Interviewer: The target is an S24 family peptidase from Betaproteobacteria, and the binder is a nanobody. Each chain is numbered sequentially as shown.
Target sequence: MMTEAVDPFSLGDGFETLTTDLDLSGGAFGLIIKGLSMSPEFKEGDKVIIDPAVAPHPGDFVVAKNTEEEATFKKYRPRGTSERGEMIFELVPLNDDFATLHSERDHLHIIGVMVEHRKYRRR
Starting nanobody: QVQLQESGGGLVQAGGSLRLSCAASGSIDSFSLTGWYRQAPGKQRELVAHSITADFHFYADSVKGRFTISRDNAKNTVYLQMNSLKPEDTAVYYCNAYESTDGGSVRPYWGQGTQVTVSS

In silico complex, binder last:
Amino acid sequence: MMTEAVDPFSLGDGFETLTTDLDLSGGAFGLIIKGLSMSPEFKEGDKVIIDPAVAPHPGDFVVAKNTEEEATFKKYRPRGTSERGEMIFELVPLNDDFATLHSERDHLHIIGVMVEHRKYRRR
Amino acid sequence: QVQLQESGGGLVQAGGSLRLSCAASGSIDSFSLTGWYRQAPGKQRELVAHSITADFHFYADSVKGRFTISRDNAKNTVYLQMNSLKPEDTAVYYCNAYESTDGGSVRPYWGQGTQVTVSS
């Protein structure tokens, strides 16, 4: 069960305009962090840039969806491959109060890897 | 294996509308993401819209409010409704789907593209 959501934003929304120095693929997109599962490092209102063309490595942060079309943002922890050659992995919240998700049990598909984290500024 | 076929492109005057269709063969439920990209001559392919989930969509700033992505899961088809078209929208439009691979990488699948030409 995935109880947290992300919200999309355009890459030009109020942070930085676009001609960033990052070498983004043409598929890169932005999401706004919702919920507390990645607290304290990622807080509500923070923006992350996701690049679907980047391969995940242990400890990367990823966006995944399940078969019920719910999307979540978590830390990637690979756990090997199945006999069919499918990746087995966990999605780990940084907040210990939230449960780790499992690729086979929770039917997860990785959408992309975070390549930039822009913190929401509070005044 | 997924194969993607775009249709619906053509020549249209500025201010007009087109609806693009992307028919997928295979199960669209096995893929993490379906989106639309475009490529104008001499430019890199750029994102137009993603359908991240059935109710959760993302749009590039340049098309927000004018373009709408939608899905018909019964037909394995993704649509892009393009309204208020501008000459700057002239490009080849590609749909895509992403599939996770054994290494955890996301592998894109692309259609052949459909030409949209917006005249003034």
């Amino acid at each position: 069960m995935m109880t947290e959501a992300v919200d999309p934003f355009s890459l030009g929304d109020g942070f930085e305009t676009l001609t960033t120095d990052l070498d983004l693929s043409g598929g890169a997109f932005g999401l706004i962090i919702k919920g507390l599962s990645m607290s304290p490092e990622f807080k509500e209102g923070d923006k992350v840039i996701i690049d679907p063309a980047v391969a995940p490595h242990p400890g990367d942060f990823v966006v995944a969806k399940n078969t019920e079309e719910e999307a979540t943002f978590k830390k990637y922890r690979p756990r090997g491959t199945s006999e069919r050659g499918e990746m087995i992995f966990e999605l780990v919240p940084l907040n210990d109060d939230f449960a780790t998700l499992h690729s086979e049990r929770d039917h997860l598909h990785i959408i992309g890897v975070m390549v930039e984290h822009r913190k929401y500024r509070r005044r | 294996q997924v194969q993607l076929q775009e249709s619906g492109g053509g020549l249209v005057q500025a201010g007009g509308s087109l609806r693009l269709s992307c028919a997928a063969s295979g199960s669209i439920d096995s893929f993490s993401l379906t989106g639309w990209y475009r490529q104008a001559p001499g430019k890199q392919r750029e994102l137009v819209a993603h359908s991240i989930t059935a109710d959760f969509h993302f749009y590039a700033d340049s098309v927000k409010g004018r373009f709408t992505i939608s899905r018909d899961n019964a037909k394995n088809t993704v649509y892009l409704q393009m309204n208020s078209l501008k000459p700057e929208d002239t490009a080849v439009y590609y749909c895509n789907a992403y599939e996770s691979t054994d290494g955890g990488s996301v592998r894109p699948y692309w259609g052949q593209g459909t030409q949209v030409t917006v005249s003034s």

Designer: All structures here are computed, and every gain or loss in binding is a prediction, not a laboratory measurement.

Interviewer: The starting nanobody is the first template. Trial 1 makes p.Thr53Arg in CDR2 + p.Asp102Met in CDR3. How does it do?

Designer: It falls far behind in the prediction, so the template stays. Binder Thr53 rests against the target's Glu69, while Asp102 only skims the target's Gly85 and Glu86. With both changes in, the model no longer settles on a way to bind. Arginine might seem a good partner for Glu69, but the binder's Arg71 already forms a salt bridge there and sits close to the target's Lys65. A further positive charge is probably unwelcome, though the pair can't be separated.

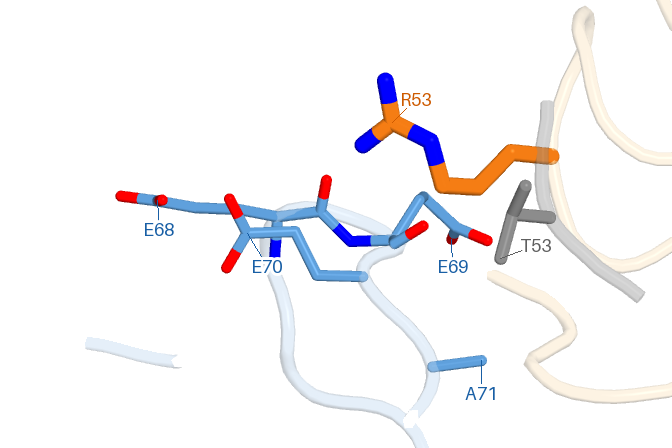
Close-up of p.Thr53Arg, laid onto the earlier pose, with the old side chain gray, the new one orange, and target residues Glu68, Glu69, Glu70 and Ala71 blue. Throughout, dashed lines are the polar contacts of just the one model drawn; the text follows the consensus of the predictions, so the two can differ.

Interviewer: Trial 2 is p.Ser32Phe in CDR1 + p.Phe58Leu in CDR2.

Designer: Far behind again, and neither change is kept. In the template, Ser32 hydrogen-bonds to the backbone of the target's Ile110 and lies against Ile111. Phe58 covers the target's Pro8, Phe9, Ser10 and Phe29. The variant gives no dependable pose, so its new contacts can't be read. Phenylalanine can't replace the serine's side-chain hydrogen bond, which may be part of the cost.

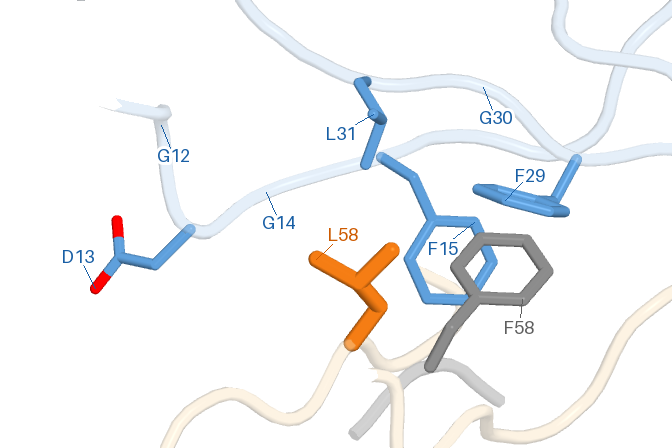
Close-up of p.Phe58Leu with target residues Gly12, Asp13, Gly14, Phe15, Phe29, Gly30 and Leu31.

Interviewer: Next, trial 3: p.Ser30Gln in CDR1 + p.Phe56Trp in CDR2.

Designer: This one also comes out far behind, and the template is unchanged. Ser30 has only a glancing contact with the target's His109. Phe56 is much busier, touching the target's Val6, Asp7, Pro8, Leu31 and Ala71. The prediction loses its hold on the complex once both are replaced. Tryptophan is larger than phenylalanine, so crowding at 56 is a fair guess, but only a guess.

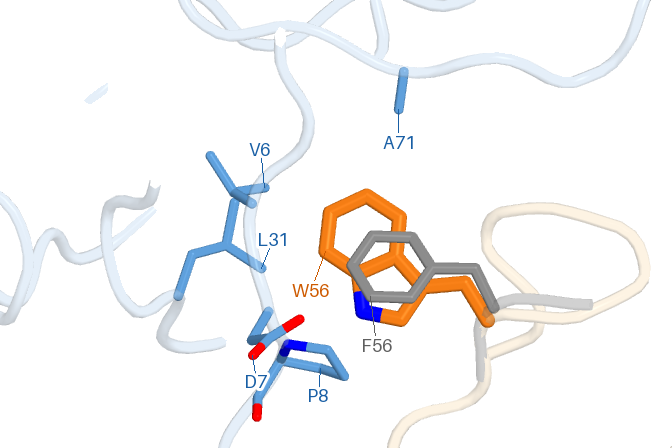
Close-up of p.Phe56Trp with target residues Val6, Asp7, Pro8, Leu31 and Ala71.

Interviewer: Trial 4 goes back to position 56 with p.Phe56Leu, + p.Ser100Arg in CDR3.

Designer: It comes out ahead in the prediction, and both changes enter the template. Leu56 gives up nearly all of the phenylalanine's contacts, keeping a light touch on the target's Leu31. Ser100 had one hydrogen bond, to the backbone of the target's Ile110. Arg100 bonds to the backbone of Pro52, Val54, Ile110 and Ile111, and also lies against Ile110. The whole pose shifts: binder Val106 now meets the target's Ala53, while Phe58 leaves Pro8 and Phe9. The likely reason for the gain is arginine's longer, more polar side chain, though the leucine's share is unknown.

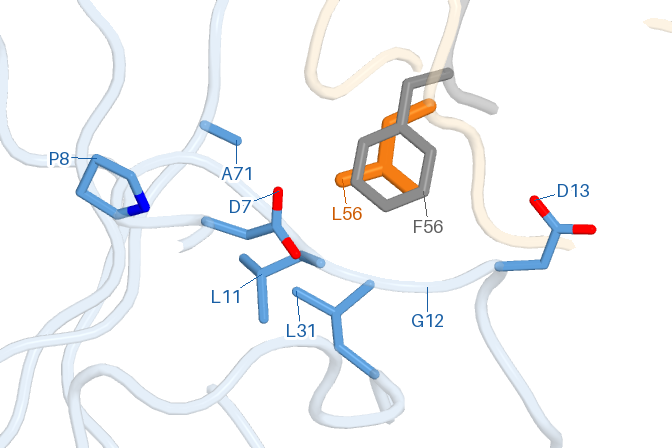
Close-up of p.Phe56Leu with target residues Asp7, Pro8, Leu11, Gly12, Asp13, Leu31 and Ala71.

Interviewer: So the template now carries Leu56 and Arg100. Trial 5 changes both: p.Leu56Ser + p.Arg100Tyr.

Designer: It comes out behind, so Leu56 and Arg100 remain. Ser56 merely grazes the target's Val6 and Pro8. Tyr100 keeps the hydrogen bond to the backbone of Pro52 and lies against the target's Pro56, Ile110, Ile111 and Gly112. Elsewhere, binder Phe31 reaches His109, and Phe58 regains Phe9 and Ser10. That is more packing, yet a weaker prediction, which suggests that the arginine's lost hydrogen bonds counted for more.

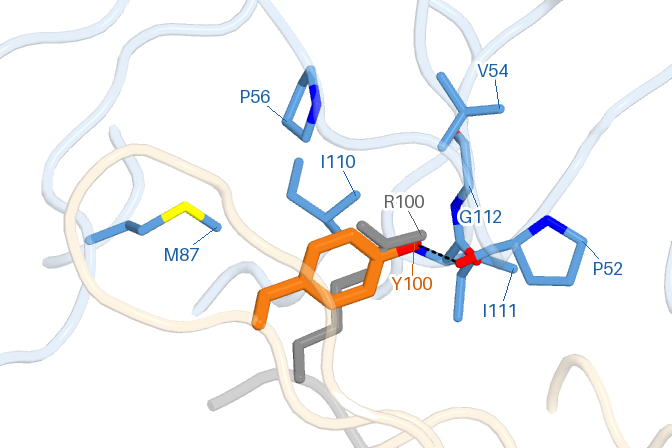
Close-up of p.Arg100Tyr with target residues Pro52, Val54, Pro56, Met87, Ile110, Ile111 and Gly112.

Interviewer: Trial 6 stays in CDR2 with p.Ile52Tyr + p.Leu56Gln.

Designer: Far behind, and the template holds. Ile52 lies against the target's Phe29, and its backbone hydrogen-bonds to Lys65. Leu56 still has just its light touch on Leu31. The variant yields no pose worth trusting. Tyrosine is bulkier than isoleucine and may not fit beside Phe29, but glutamine at 56 could share the blame.

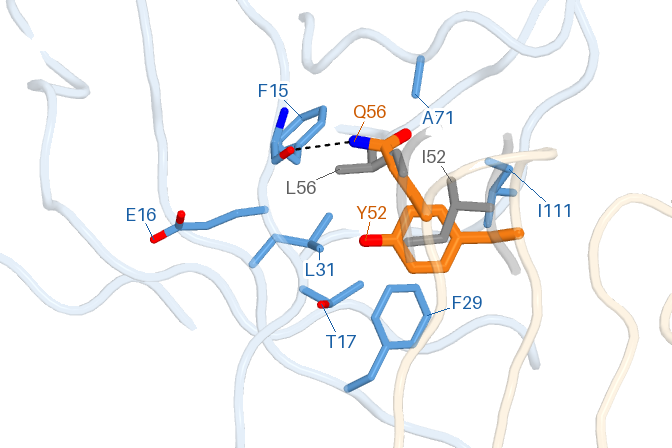
Close-up of p.Ile52Tyr and p.Leu56Gln with target residues Phe15, Glu16, Thr17, Phe29, Leu31, Ala71 and Ile111.

Interviewer: Trial 7 moves to CDR3: p.Gly103Pro + p.Val106Ile.

Designer: This pair comes out ahead, and both changes join the template. Gly103 only brushes the target's Gly85 and Met87. Pro103 meets Pro56, Tyr76, Met87, Phe89 and Ile110. At 106, valine touches the target's Ala53, and isoleucine extends that to Val54 and Ala55. Both new side chains are larger and nonpolar, as is much of the surface they cover, which probably explains the gain. The trial doesn't show which one matters more.

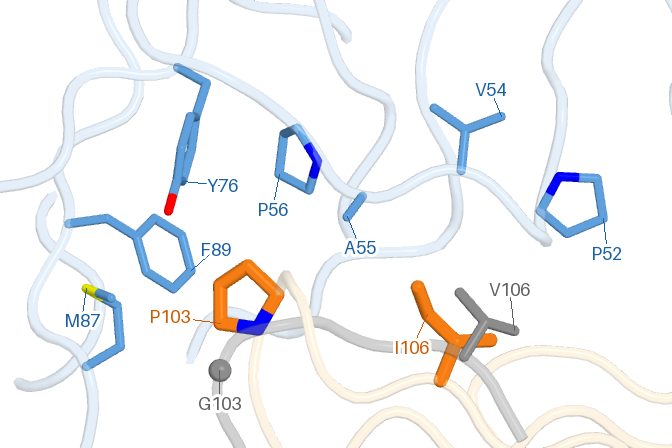
Close-up of p.Gly103Pro and p.Val106Ile, with the old binder laid onto the new pose, beside target residues Pro52, Val54, Ala55, Pro56, Tyr76, Met87 and Phe89.

Interviewer: With Leu56, Arg100, Pro103 and Ile106 in the template, trial 8 tests p.Leu33Ile in CDR1 + p.Asp55Ser in CDR2.

Designer: It comes out level, so the template is kept as it is. Leu33 touches the target's Pro52; Ile33 touches Phe29, Pro52 and Ile111. Residue 55 has no steady contact with the target in either form. Leu56 also picks up Val6 and Pro8, and Phe58 picks up Phe9. The contacts don't explain why these additions bring no predicted advantage.

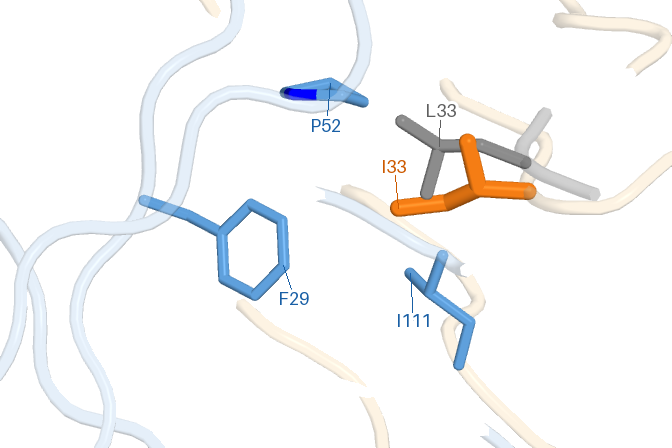
Close-up of p.Leu33Ile with target residues Phe29, Pro52 and Ile111.

Interviewer: Trial 9 puts p.Asp102Ser + p.Gly104Leu on either side of Pro103.

Designer: It drops far behind, and neither change is carried forward. Asp102's side chain hydrogen-bonds to the backbone of the target's Met87, and Gly104 just brushes Ala55 and Pro56. No reliable complex emerges from the variant. Leucine is far bulkier than glycine and may crowd this close stretch, though losing the aspartate could matter as much.

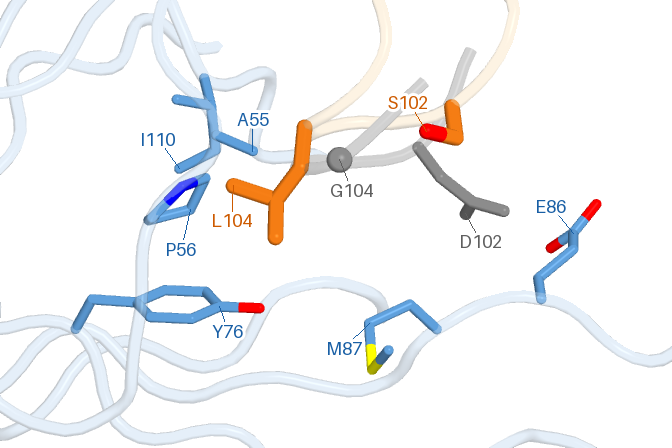
Close-up of p.Asp102Ser and p.Gly104Leu, laid onto the earlier pose, with target residues Ala55, Pro56, Tyr76, Glu86, Met87 and Ile110.

Interviewer: Trial 10 is p.Ser32Ile in CDR1 + p.Ile52Thr in CDR2.

Designer: Far behind, with the template unchanged. By now Ser32 has only slight contact with the target's Lys65, Ile110 and Ile111. Ile52 lies against Phe29 and Ile111, with its backbone still bonded to Lys65. After the changes, the model can't place the binder with any confidence. Threonine is more polar than isoleucine, so it probably suits those two nonpolar neighbours less well.

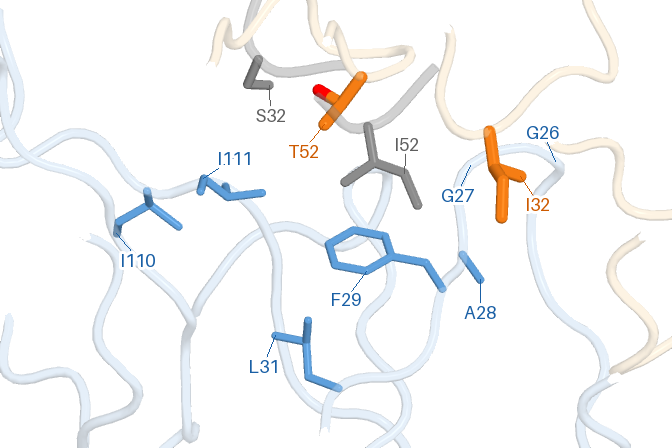
Close-up of p.Ser32Ile and p.Ile52Thr with target residues Gly26, Gly27, Ala28, Phe29, Leu31, Ile110 and Ile111.

Interviewer: In trial 11, p.Ala54Glu in CDR2 comes with p.Tyr98His in CDR3.

Designer: It lands far behind, and the template keeps Ala54 and Tyr98. Ala54 offers a backbone hydrogen bond to the target's Glu69, and Tyr98 covers Pro52 and Ala53. The variant's pose is too uncertain to interpret. A glutamate at 54 would bring negative charge close to Glu69, so repulsion is a plausible cause, but the histidine isn't cleared.

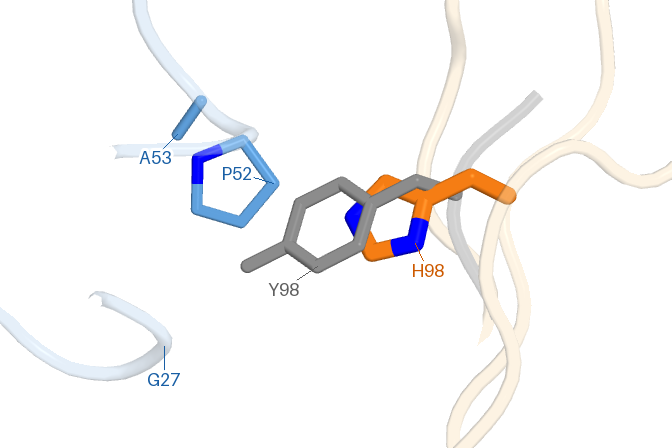
Close-up of p.Tyr98His, laid onto the earlier pose, with target residues Gly27, Pro52 and Ala53.

Interviewer: Trial 12 tries p.Phe58His in CDR2 + p.Pro103Gly in CDR3.

Designer: It comes out behind, so Phe58 and Pro103 stay. His58 isn't idle: it hydrogen-bonds to the backbone of the target's Phe9 and touches Leu11 as well as Phe29, the one residue Phe58 was covering. But Gly103 has only faint contacts with Thr81, Gly85 and Met87, the pose shifts, and Asp102 loses its bond to Met87's backbone. Losing the proline's nonpolar bulk is the likelier cost, though the two changes came together.

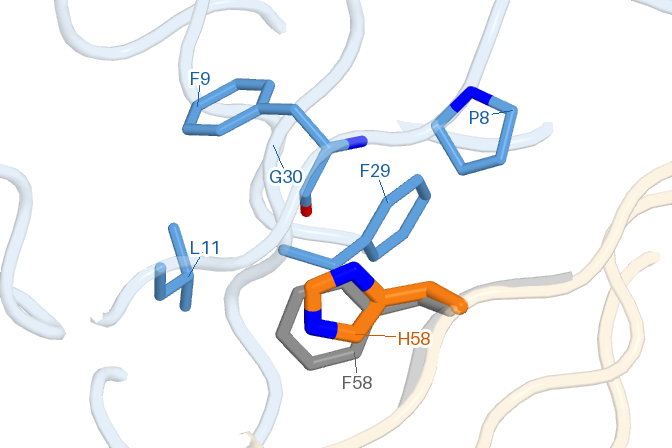
Close-up of p.Phe58His, with the old binder laid onto the new pose, beside target residues Pro8, Phe9, Leu11, Phe29 and Gly30.

Interviewer: Trial 13 is p.Ile52Leu + p.Asp102Arg.

Designer: Far behind once more, and both are dropped. Ile52 has its contacts with the target's Phe29 and Ile111 plus the backbone bond to Lys65, and Asp102 has its bond to Met87's backbone. The new version finds no convincing pose. Leucine is as nonpolar as isoleucine and the same size, so the contacts don't explain a failure at 52. Reversing the charge at 102 may be the larger disturbance.

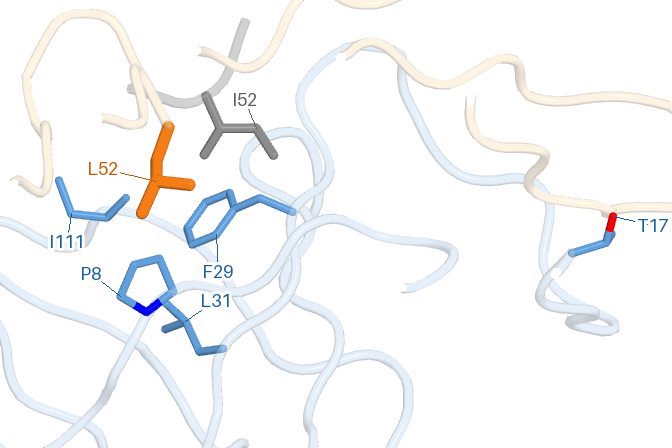
Close-up of p.Ile52Leu with target residues Pro8, Thr17, Phe29, Leu31 and Ile111.

Interviewer: And trial 14, p.Ile52Glu + p.Arg100Leu?

Designer: That is far behind too, leaving the template alone. It replaces Ile52, against Phe29 and Ile111, and Arg100, with its four backbone partners on the target: Pro52, Val54, Ile110 and Ile111. The predicted complex falls apart. Leucine's side chain can't form hydrogen bonds, so those links would go, while glutamate puts a charge among nonpolar neighbours. Either could be enough.

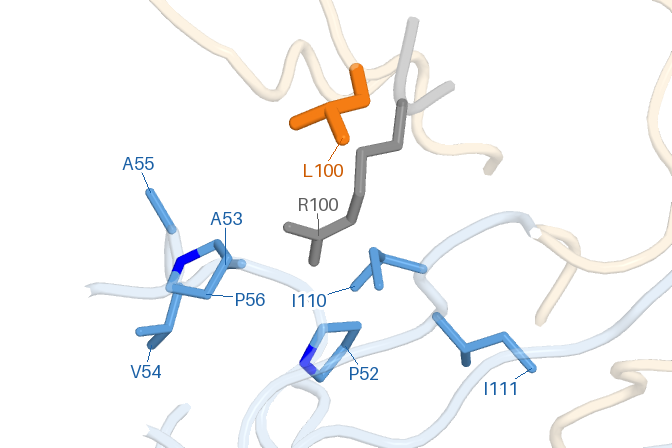
Close-up of p.Arg100Leu, laid onto the earlier pose, with target residues Pro52, Ala53, Val54, Ala55, Pro56, Ile110 and Ile111.

Interviewer: Trial 15 has p.Leu56Asn in CDR2 + p.Ile106Val in CDR3.

Designer: It comes out behind, and the template is retained. Asn56 swaps the light touch on the target's Leu31 for equally light ones on Leu11 and Gly12. Val106 keeps Ala53 but loses Val54 and Ala55, and binder Ile52 loses Ile111. Valine's smaller side chain probably accounts for the contacts lost at 106; how much the asparagine adds is unclear.

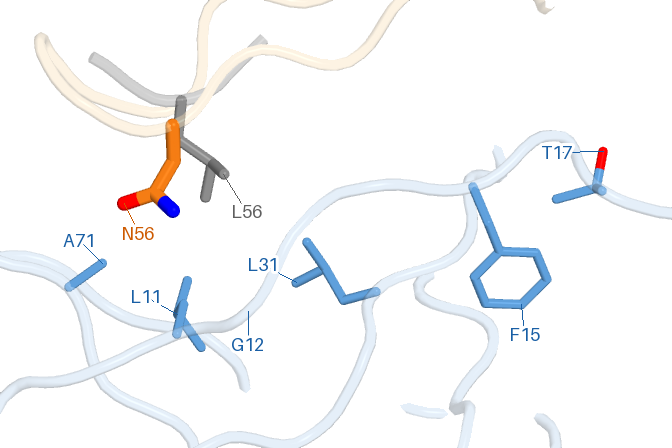
Close-up of p.Leu56Asn with target residues Leu11, Gly12, Phe15, Thr17, Leu31 and Ala71.

Interviewer: Trial 16 is p.Ser32Arg in CDR1 + p.Phe58Tyr in CDR2.

Designer: It also comes out behind, so neither is adopted. Arg32 gains hydrogen bonds to the backbone of the target's Pro52 and Ile111, and Tyr58 stays against Phe29. Arg100, however, loses its bonds to the backbone of Pro52 and Val54, though it gains contact with His109, and Tyr98 leaves Ala53. The two arginines may be competing for the same stretch of target.

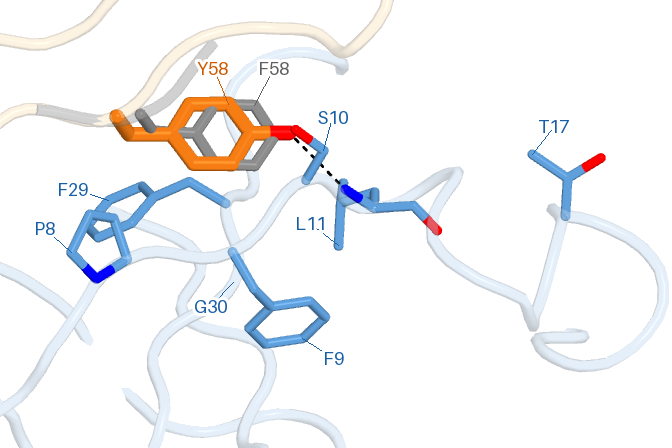
Close-up of p.Phe58Tyr with target residues Pro8, Phe9, Ser10, Leu11, Thr17, Phe29 and Gly30.

Interviewer: Trial 17 makes p.His50Asn in CDR2 + p.Pro103Thr in CDR3.

Designer: Behind in the prediction, with no change to the template. His50 hydrogen-bonds to the backbone of the target's Gly27 and lies against Phe29; Asn50 barely reaches either. Thr103 has only weak contact with Gly85 and Met87. Leu33 gains Phe29, but Asp102 gives up Met87's backbone and ends up near Glu86. Two negative charges that close should repel, which may add to the loss.

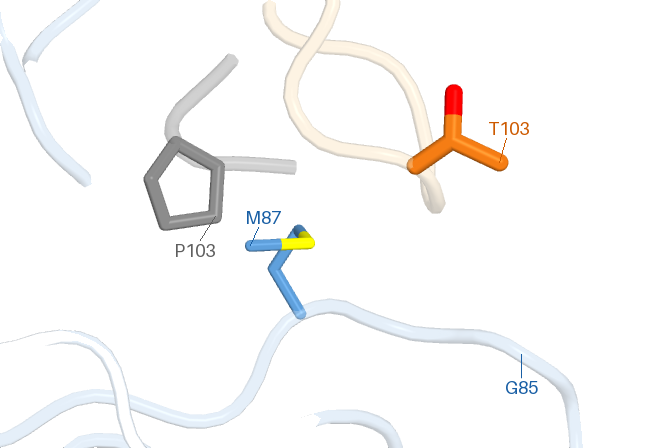
Close-up of p.Pro103Thr, with the old binder laid onto the new pose, beside target residues Gly85 and Met87.

Interviewer: Which design stands as the overall best?

Designer: The template from trial 7, with p.Phe56Leu + p.Ser100Arg + p.Gly103Pro + p.Val106Ile. It comes out far ahead of the starting nanobody in the prediction, with moderate confidence in its modelled interface.
Final design: QVQLQESGGGLVQAGGSLRLSCAASGSIDSFSLTGWYRQAPGKQRELVAHSITADLHFYADSVKGRFTISRDNAKNTVYLQMNSLKPEDTAVYYCNAYERTDPGSIRPYWGQGTQVTVSS

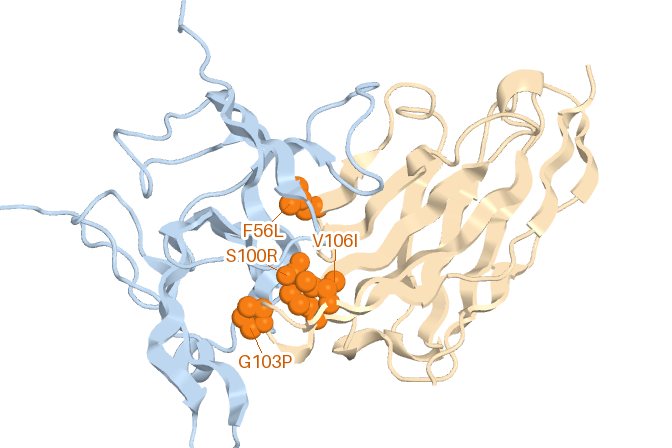
The whole final complex, with the target pale blue, the binder pale orange, and the side chains that differ from the start shown as orange spheres.

Interviewer: What does this target want from a binder?

Designer: The predictions favor a CDR3 that combines hydrogen bonding with nonpolar bulk. Position 100 wants a long side chain able to reach several backbone groups around the target's Pro52, Val54, Ile110 and Ile111; arginine does this, and both tyrosine and leucine came out behind in its place. Position 103 favors proline against Pro56, Tyr76, Met87, Phe89 and Ile110, with glycine and threonine both behind. Position 106 favors isoleucine over valine, and aspartate looks worth keeping at 102 for Met87's backbone.

In CDR2, isoleucine at 52 is the safest choice beside Phe29 and Ile111: tyrosine, threonine, leucine and glutamate all sat in trials that fell far behind. Histidine at 50 and phenylalanine at 58 also look worth keeping, both against Phe29. At 56, leucine is the only replacement found in a winning pair, despite its few contacts. In CDR1, position 33 seems to tolerate leucine or isoleucine, while no replacement for serine at 32 helped.

What to avoid, as far as the predictions go, is extra bulk at 104, negative charge near Glu69, and a second arginine competing with Arg100. Nearly all of this keeps some doubt, because every trial made two changes at once. Testing them singly would show which ones matter.